User: The target is a type II toxin-antitoxin system PemK/MazF family toxin from Faecalibaculum rodentium.

Target sequence: MINEDFRPTKKPIKRGDVFWTAVPNYSDNVEKERPCVVISNDRNNEFSSMINMVPLTKKPHRTDLVCNVMLHDGRMAKTNQLFVVDKKFIGDKQGKLPPIDMHAIMRSIVFQFDMAEYF

Starting minibinder: MSRREELIERLIKVIKILAEQIKKSDEEEKKIFRFYLAQAVDYAIVLVKMIEEFKDYEIVFSKEEILEAYEKGVEDLEKYVEENILN

Predicted complex (target, then binder):
Amino acid sequence: MINEDFRPTKKPIKRGDVFWTAVPNYSDNVEKERPCVVISNDRNNEFSSMINMVPLTKKPHRTDLVCNVMLHDGRMAKTNQLFVVDKKFIGDKQGKLPPIDMHAIMRSIVFQFDMAEYF
Amino acid sequence: MSRREELIERLIKVIKILAEQIKKSDEEEKKIFRFYLAQAVDYAIVLVKMIEEFKDYEIVFSKEEILEAYEKGVEDLEKYVEENILN
Repeated sequence: MINEDFRPTKKPIKRGDVFWTAVPNYSDNVEKERPCVVISNDRNNEFSSMINMVPLTKKPHRTDLVCNVMLHDGRMAKTNQLFVVDKKFIGDKQGKLPPIDMHAIMRSIVFQFDMAEYF
Repeated sequence: MSRREELIERLIKVIKILAEQIKKSDEEEKKIFRFYLAQAVDYAIVLVKMIEEFKDYEIVFSKEEILEAYEKGVEDLEKYVEENILN
């Protein structure tokens, strides 16, 4: 369940931005705010209520897995957990990721979905 | 030699192993080796530039915690090349 004090962001939602986002916990059905990076392009982010995001975790592990992306600050992006969320579940902006992180995340997504064979 | 510099030197060795393997790989094999090469290069870039380049971005962990995370990342890359290239 979403915290009743949760307030959707009023800031523009741009690719590479990191927002505290209300995300269901798969193991206990309790929604918790997690930092998540916006992956969808800015045309989508402007005109759709639906945003694609990747969650970030505090401690990296198994960075030999394609989907586990080490970030500039030692957090990990988990690209196999790419998800869709309605803007009303996107909360406070934490910041944004530098280009090096976004490039690494996108390389991971390319491999996660075997996109290279179609280009 | 500092911990940071040691990690960079270990990454350079991984990069060289991956670069040599790519030269003798077919196009399908090159895709995954290029992926890990890019990862190793990114790790080296972060370790070289550390706090200075990223001061305008959110940094959740201390310098020591970042180095610990990157050491584990380097270890994972070394294990990958050992298991998939050197053996």

The structures and every gain or loss in binding are computed predictions, unconfirmed by experiment.

How does the binder variant F35Y/Y43F/F54W fare?

Reply: It is predicted to bind worse, so the starting design stays the baseline. Binder Y35 adds a hydrogen bond to the backbone of target V66 but loses target F111. The new rings at 43 and 54 keep their predecessors' partners. Losing F111 may matter, though no swap is isolated.

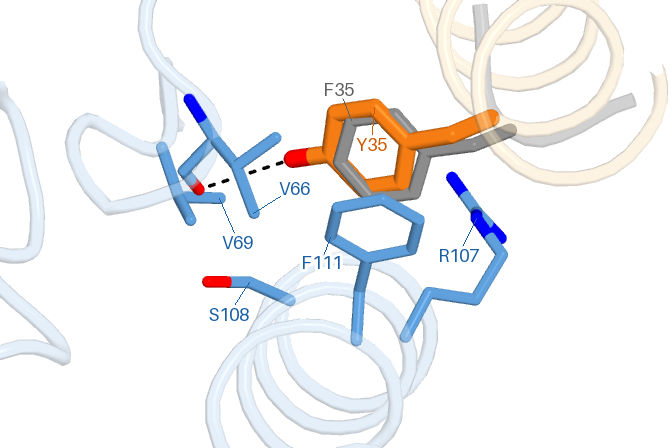
F35Y near target V66, R107 and F111, with the old side chain gray, the new one orange and target residues blue. Only one of the repeated predictions is pictured each time, with dashes for its possible hydrogen bonds; the description keeps to bonds found in a majority of the models.

User: What about F35L/Y57L/A69Q?

Reply: The modelled interface deteriorates sharply. Binder Y57 lies against target K96, L97 and P98, whereas L57 only grazes target H72 and D73, and neighboring binder E58 loses its contacts. Binder L35 gives up target S108, and Q69 trades target M70 for P60. Leucine may be too small to seat the loop as the broad ring at 57 does.

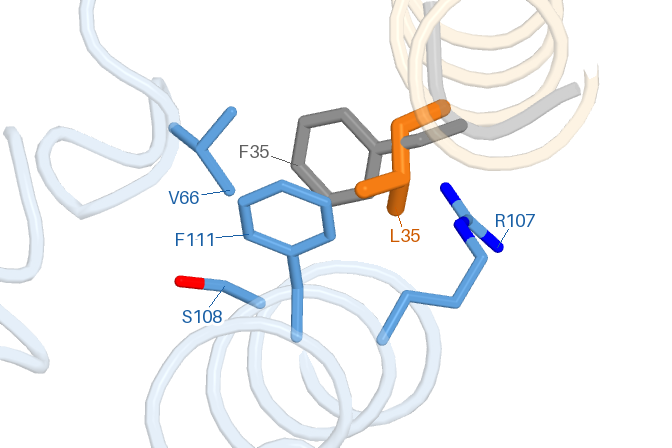
F35L beside target V66, R107, S108 and F111.

User: What happens with R3L/F61A?

Reply: This variant is predicted to bind better and becomes the baseline. Binder F61 rests against target K58 and G74, while A61 merely brushes target D73, and binder A69 now reaches G74. Position 3 has no lasting target contact either way. Removing the ring may let helix 3 settle closer, but the contacts do not clearly explain the gain.

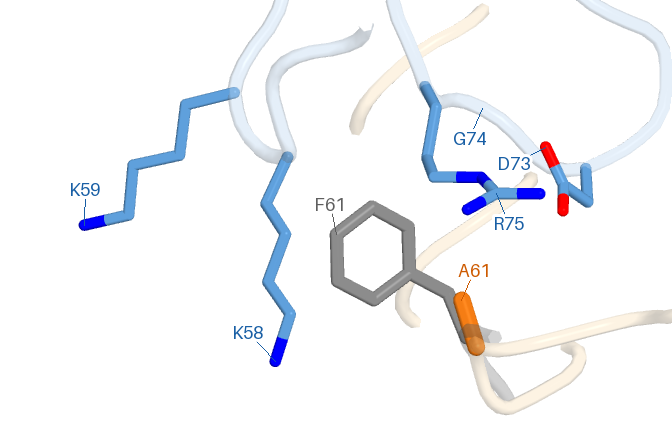
F61A with target K58, D73, G74 and R75.

User: On that baseline, how does V46I/A69N/Y80F do?

Reply: Predicted binding is worse, and the swaps are dropped. Binder I46 keeps target H72 and adds I100. Binder N69 hydrogen-bonds to the backbone of target G74, which alanine simply touches, and F80 loses tyrosine's faint contact with target D64. Fitting a larger, polar amide at 69 may cost more than its hydrogen bond returns.

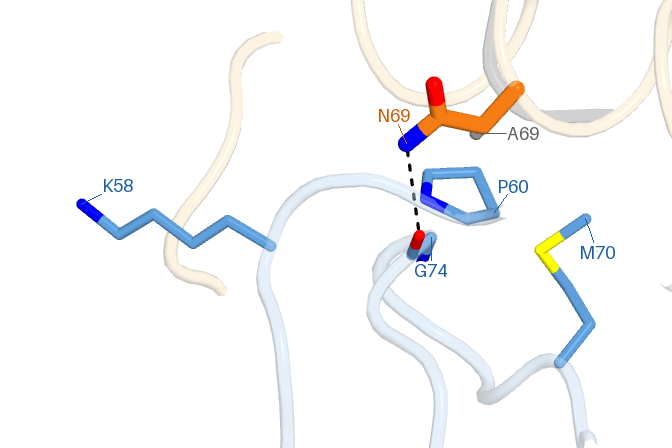
A69N among target K58, P60, M70 and G74.

User: And Y43W/A69N?

Reply: The modelled interface deteriorates. Binder W43 meets target M70 as tyrosine does, and N69 again bonds to target G74, but binder Q39 loses its hydrogen bond to the backbone of target T63. A69N recurs in a weaker variant, suggesting that alanine suits this spot, although the bulky tryptophan could also be responsible.

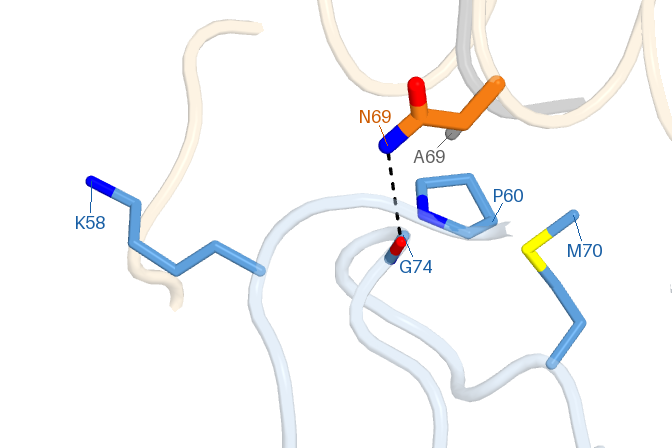
A69N with target P60, M70 and G74 nearby.

User: What does F35Y/Y57F do?

Reply: Predicted binding is essentially unchanged, so the baseline stands. Binder Y35 bonds to the backbone of target V66, this time keeping target F111. Binder F57 retains target K96, L97 and P98 and adds P99. The rings seem to matter more than the hydroxyls at these positions, unless opposing effects cancel.

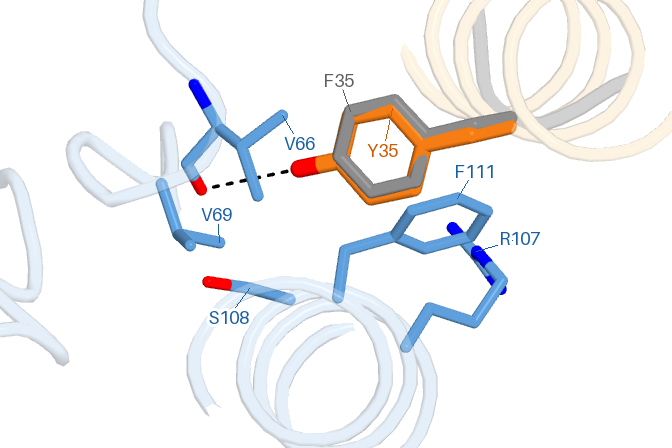
F35Y alongside target V66, R107, S108 and F111.

User: How about Y70I/D76Y?

Reply: It is predicted to bind far worse, and cannot be placed reliably on the target. In the baseline, binder Y70 touches target M70 and bonds to the backbone of L71, while binder D76 hydrogen-bonds to the backbone and side chain of target T63. A bulky tyrosine probably cannot reproduce that compact polar arrangement, but the new contacts are unknown.

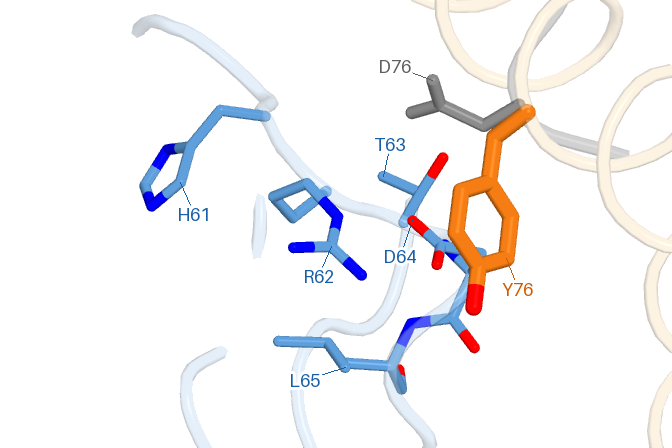
D76Y overlaid on the baseline pose, near target R62, T63 and D64.

User: What comes of Q39H/I66M/D76I?

Reply: The modelled interface deteriorates severely, leaving no trustworthy bound arrangement. Binder Q39 and D76 hydrogen-bond to target T63 in the baseline, and binder I66 leans on target D73. Isoleucine's side chain cannot hydrogen-bond and histidine differs from glutamine in reach, so a disrupted hold on T63 is a plausible cause.

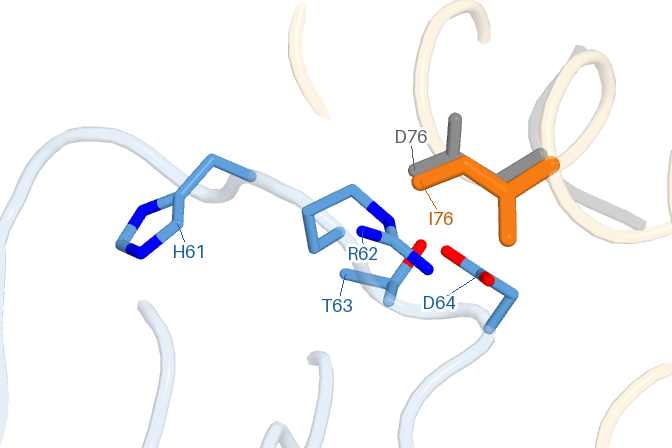
D76I superimposed on the baseline pose, beside target H61, R62, T63 and D64.

User: How does Y57R/Y70F compare?

Reply: It is expected to bind worse. Binder R57 leaves the target's K96 to P98 stretch, binder F54 loses target P98 and I100, and binder E58 loses its backbone bond to target H72. Binder F70 keeps target M70 and adds H72, but cannot bond to L71. The losses cluster in the binder loop, suggesting that a flexible positive side chain is a poor substitute for the ring beside K96.

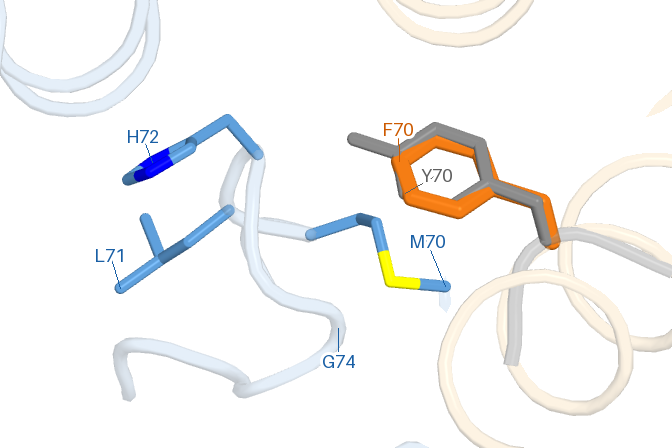
Y70F with target M70, L71, H72 and G74.

User: What is the result for Y36N/E58Y/D76N?

Reply: Predicted binding is much worse, and the variant's placement is too uncertain to read contacts from. In the baseline, binder Y36 bonds to the backbone of target D64, binder E58 meets target H72 and Q94, and binder D76 holds target T63. D76N removes a negative charge near D64, but any relief is apparently outweighed, perhaps because positions 36 and 76 engage the same target loop and change together.

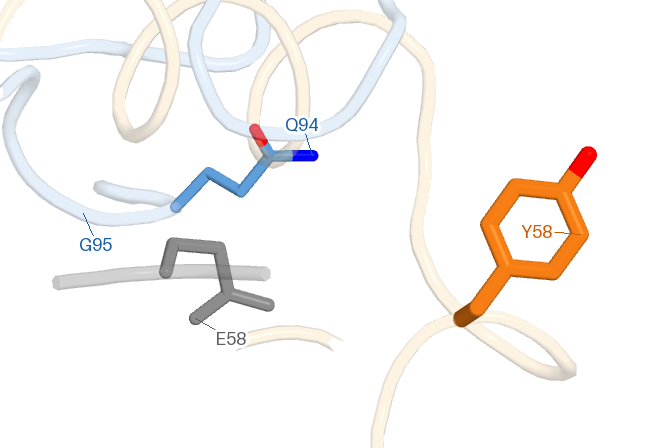
E58Y placed on the baseline pose, next to target Q94 and G95.

User: And I66N/K72S?

Reply: The modelled interface deteriorates. Binder N66 exchanges isoleucine's contact with target D73 for a hydrogen bond to the backbone of target H72, and binder I59 also loses D73. Binder position 72 only skims target P60 before and after. Nonpolar packing around D73 may be worth more than the new bond.

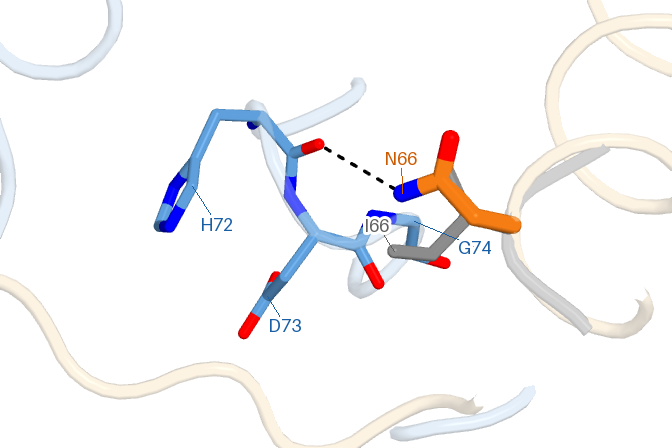
I66N beside target H72, D73 and G74.

User: Where does Y43M/E58N land?

Reply: It is predicted to bind about as well as the baseline and is not adopted. Binder N58 keeps the backbone bond to target H72 and adds hydrogen bonds to target R75, Q94 and the K96 backbone. However, binder M43 hardly reaches target M70, binder V60 loses its bond to target D73, and binder D76 loses its bond to the target T63 side chain. Gains and losses may offset each other.

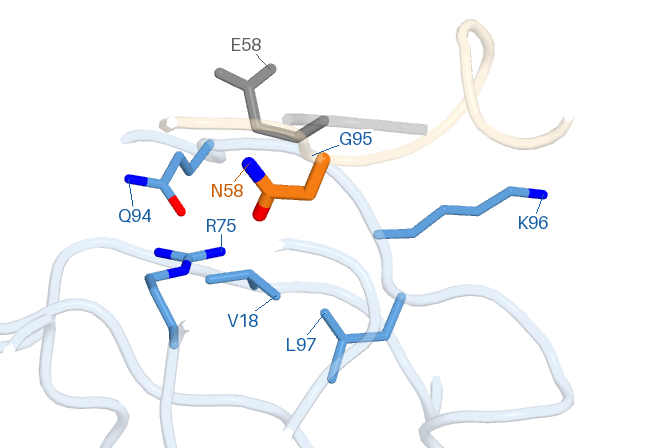
E58N among target R75, Q94, G95 and K96.

User: What about D42S/I66V?

Reply: This one is predicted to bind worse. Binder D42 forms a salt bridge with target R107, which S42 replaces with a hydrogen bond while still touching target I100. Binder V66 stays against target D73, though binder I59 loses it. The missing charge pair is a likely cost, and the smaller valine may contribute.

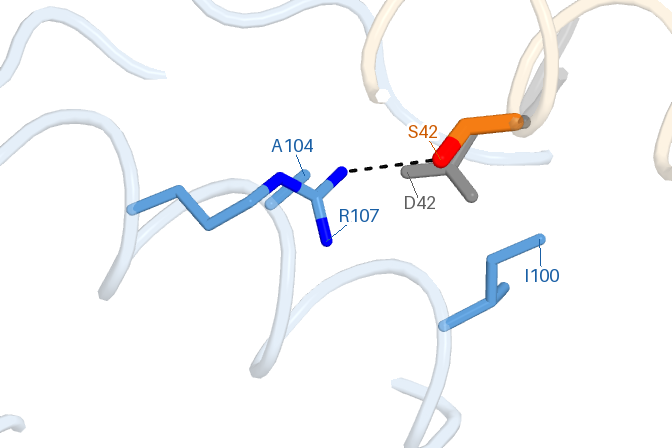
D42S with target I100, A104 and R107.

User: How does D42I/F54L/I66M turn out?

Reply: The modelled interface deteriorates greatly. Binder I42 touches target I100 and A104 but forfeits the R107 salt bridge, and binder L54 falls short of I100. Binder M66 keeps target D73, while binder K31 and I32 lose target F111. This fits a preference for an acid at 42 and a ring at 54, though their shares cannot be separated.

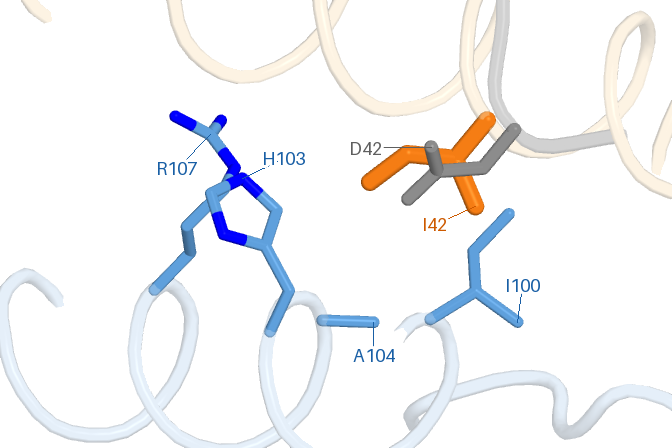
D42I near target I100, H103, A104 and R107.

User: What happens with Q39K/V46I/Y70F?

Reply: The modelled interface improves, and these swaps join R3L/F61A in the baseline. Binder K39 keeps glutamine's bond to the backbone of target T63 and also reaches that of N68, as suits a long side chain whose amino group can donate to carbonyls. Binder I46 adds target I100 to H72, and F70 stays on target M70 without the L71 bond. V46I and Y70F each appear in weaker variants too, so K39 is an appealing explanation, but it is never tested alone.

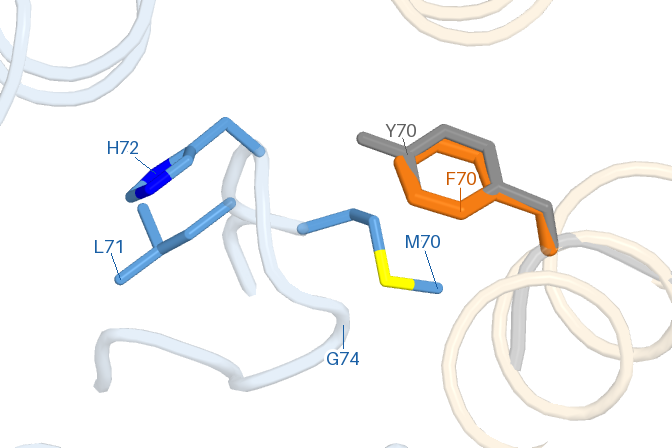
Y70F next to target M70, L71 and H72.

User: From there, what does Y36W/V60L do?

Reply: It is predicted to bind worse. Binder W36 still touches target D64 but loses tyrosine's hydrogen bond to its backbone. Binder L60 remains against target R75 but loses the backbone bond to target D73. The larger side chains may shift the binder, since its I32 also loses target F111 and its Y57 loses target P99.

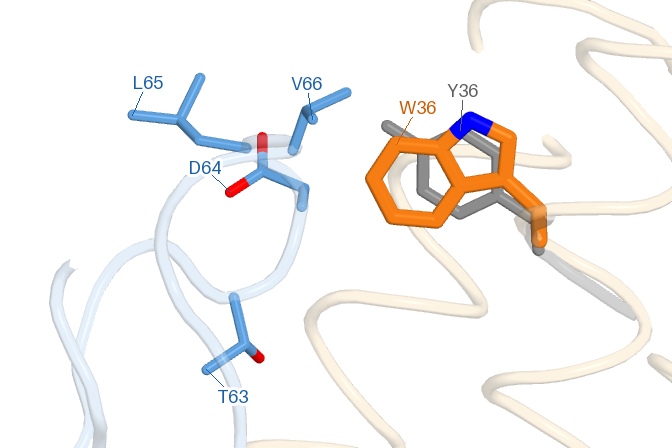
Y36W beside target T63, D64, L65 and V66.

User: And F35L/A61E/D76A?

Reply: The modelled interface deteriorates, so the baseline holds. Binder L35 keeps target V66 and F111 but loses R107 and S108. Binder A76 escapes the like charge of target D64 but gives up hydrogen bonding to T63. Binder E61 reaches target K58, which apparently does not make up for the smaller side chains at 35 and 76.

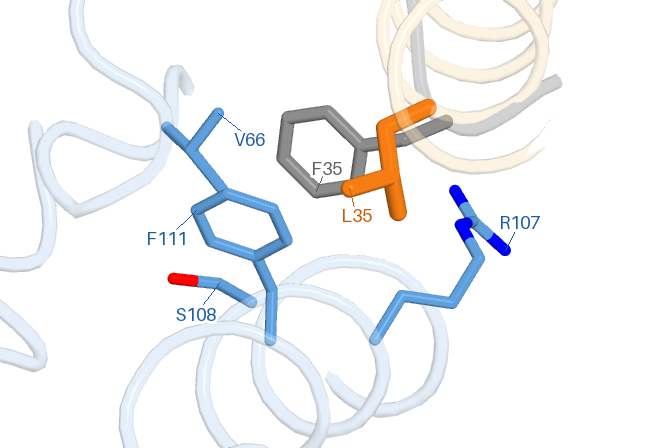
F35L with target V66, R107, S108 and F111.

User: Which design is best overall, and what does this target want from a binder?

Reply: The best is R3L/Q39K/V46I/F61A/Y70F, predicted to bind far better than the start, with a confidently modelled interface.

Its sequence: MSLREELIERLIKVIKILAEQIKKSDEEEKKIFRFYLAKAVDYAIILVKMIEEFKDYEIVASKEEILEAFEKGVEDLEKYVEENILN

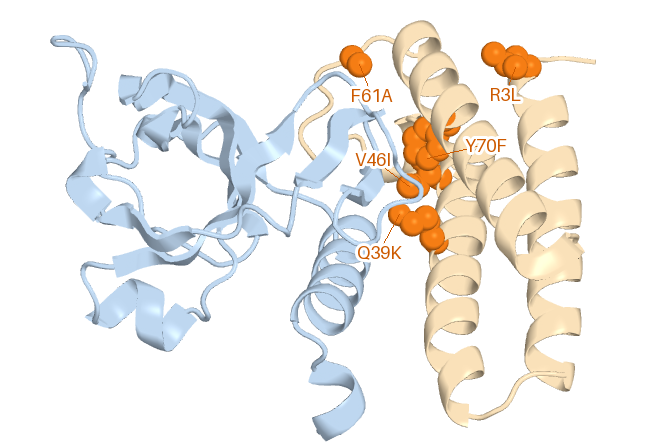
The final complex, with the target pale blue, the binder pale orange and side chains that differ from the start as orange spheres.

Because swaps always come in groups, preferences at single positions are inferences. On binder helix 2, the predictions favor an aromatic ring at 35 against target V66, R107, S108 and F111, tyrosine at 36 for the target D64 backbone, and an acid at 42 opposite target R107. Lysine at 39 bridges the target T63 and N68 backbones, and isoleucine at 46 spans target H72 and I100.

In the binder loop, they favor phenylalanine at 54 and an aromatic ring at 57 around target P98, backbone bonds from 58 and 60 to target H72 and D73, and a small residue at 61. On helix 3, they favor isoleucine at 66 against target D73, alanine at 69 and a ring at 70 beside target M70, and aspartate at 76 for target T63, despite nearby D64.

The changes to avoid are those that repeatedly accompany worse predicted binding: removing the ring at binder 35 or 57, neutralizing 42, putting a larger polar residue at 69, and replacing the aspartate at 76.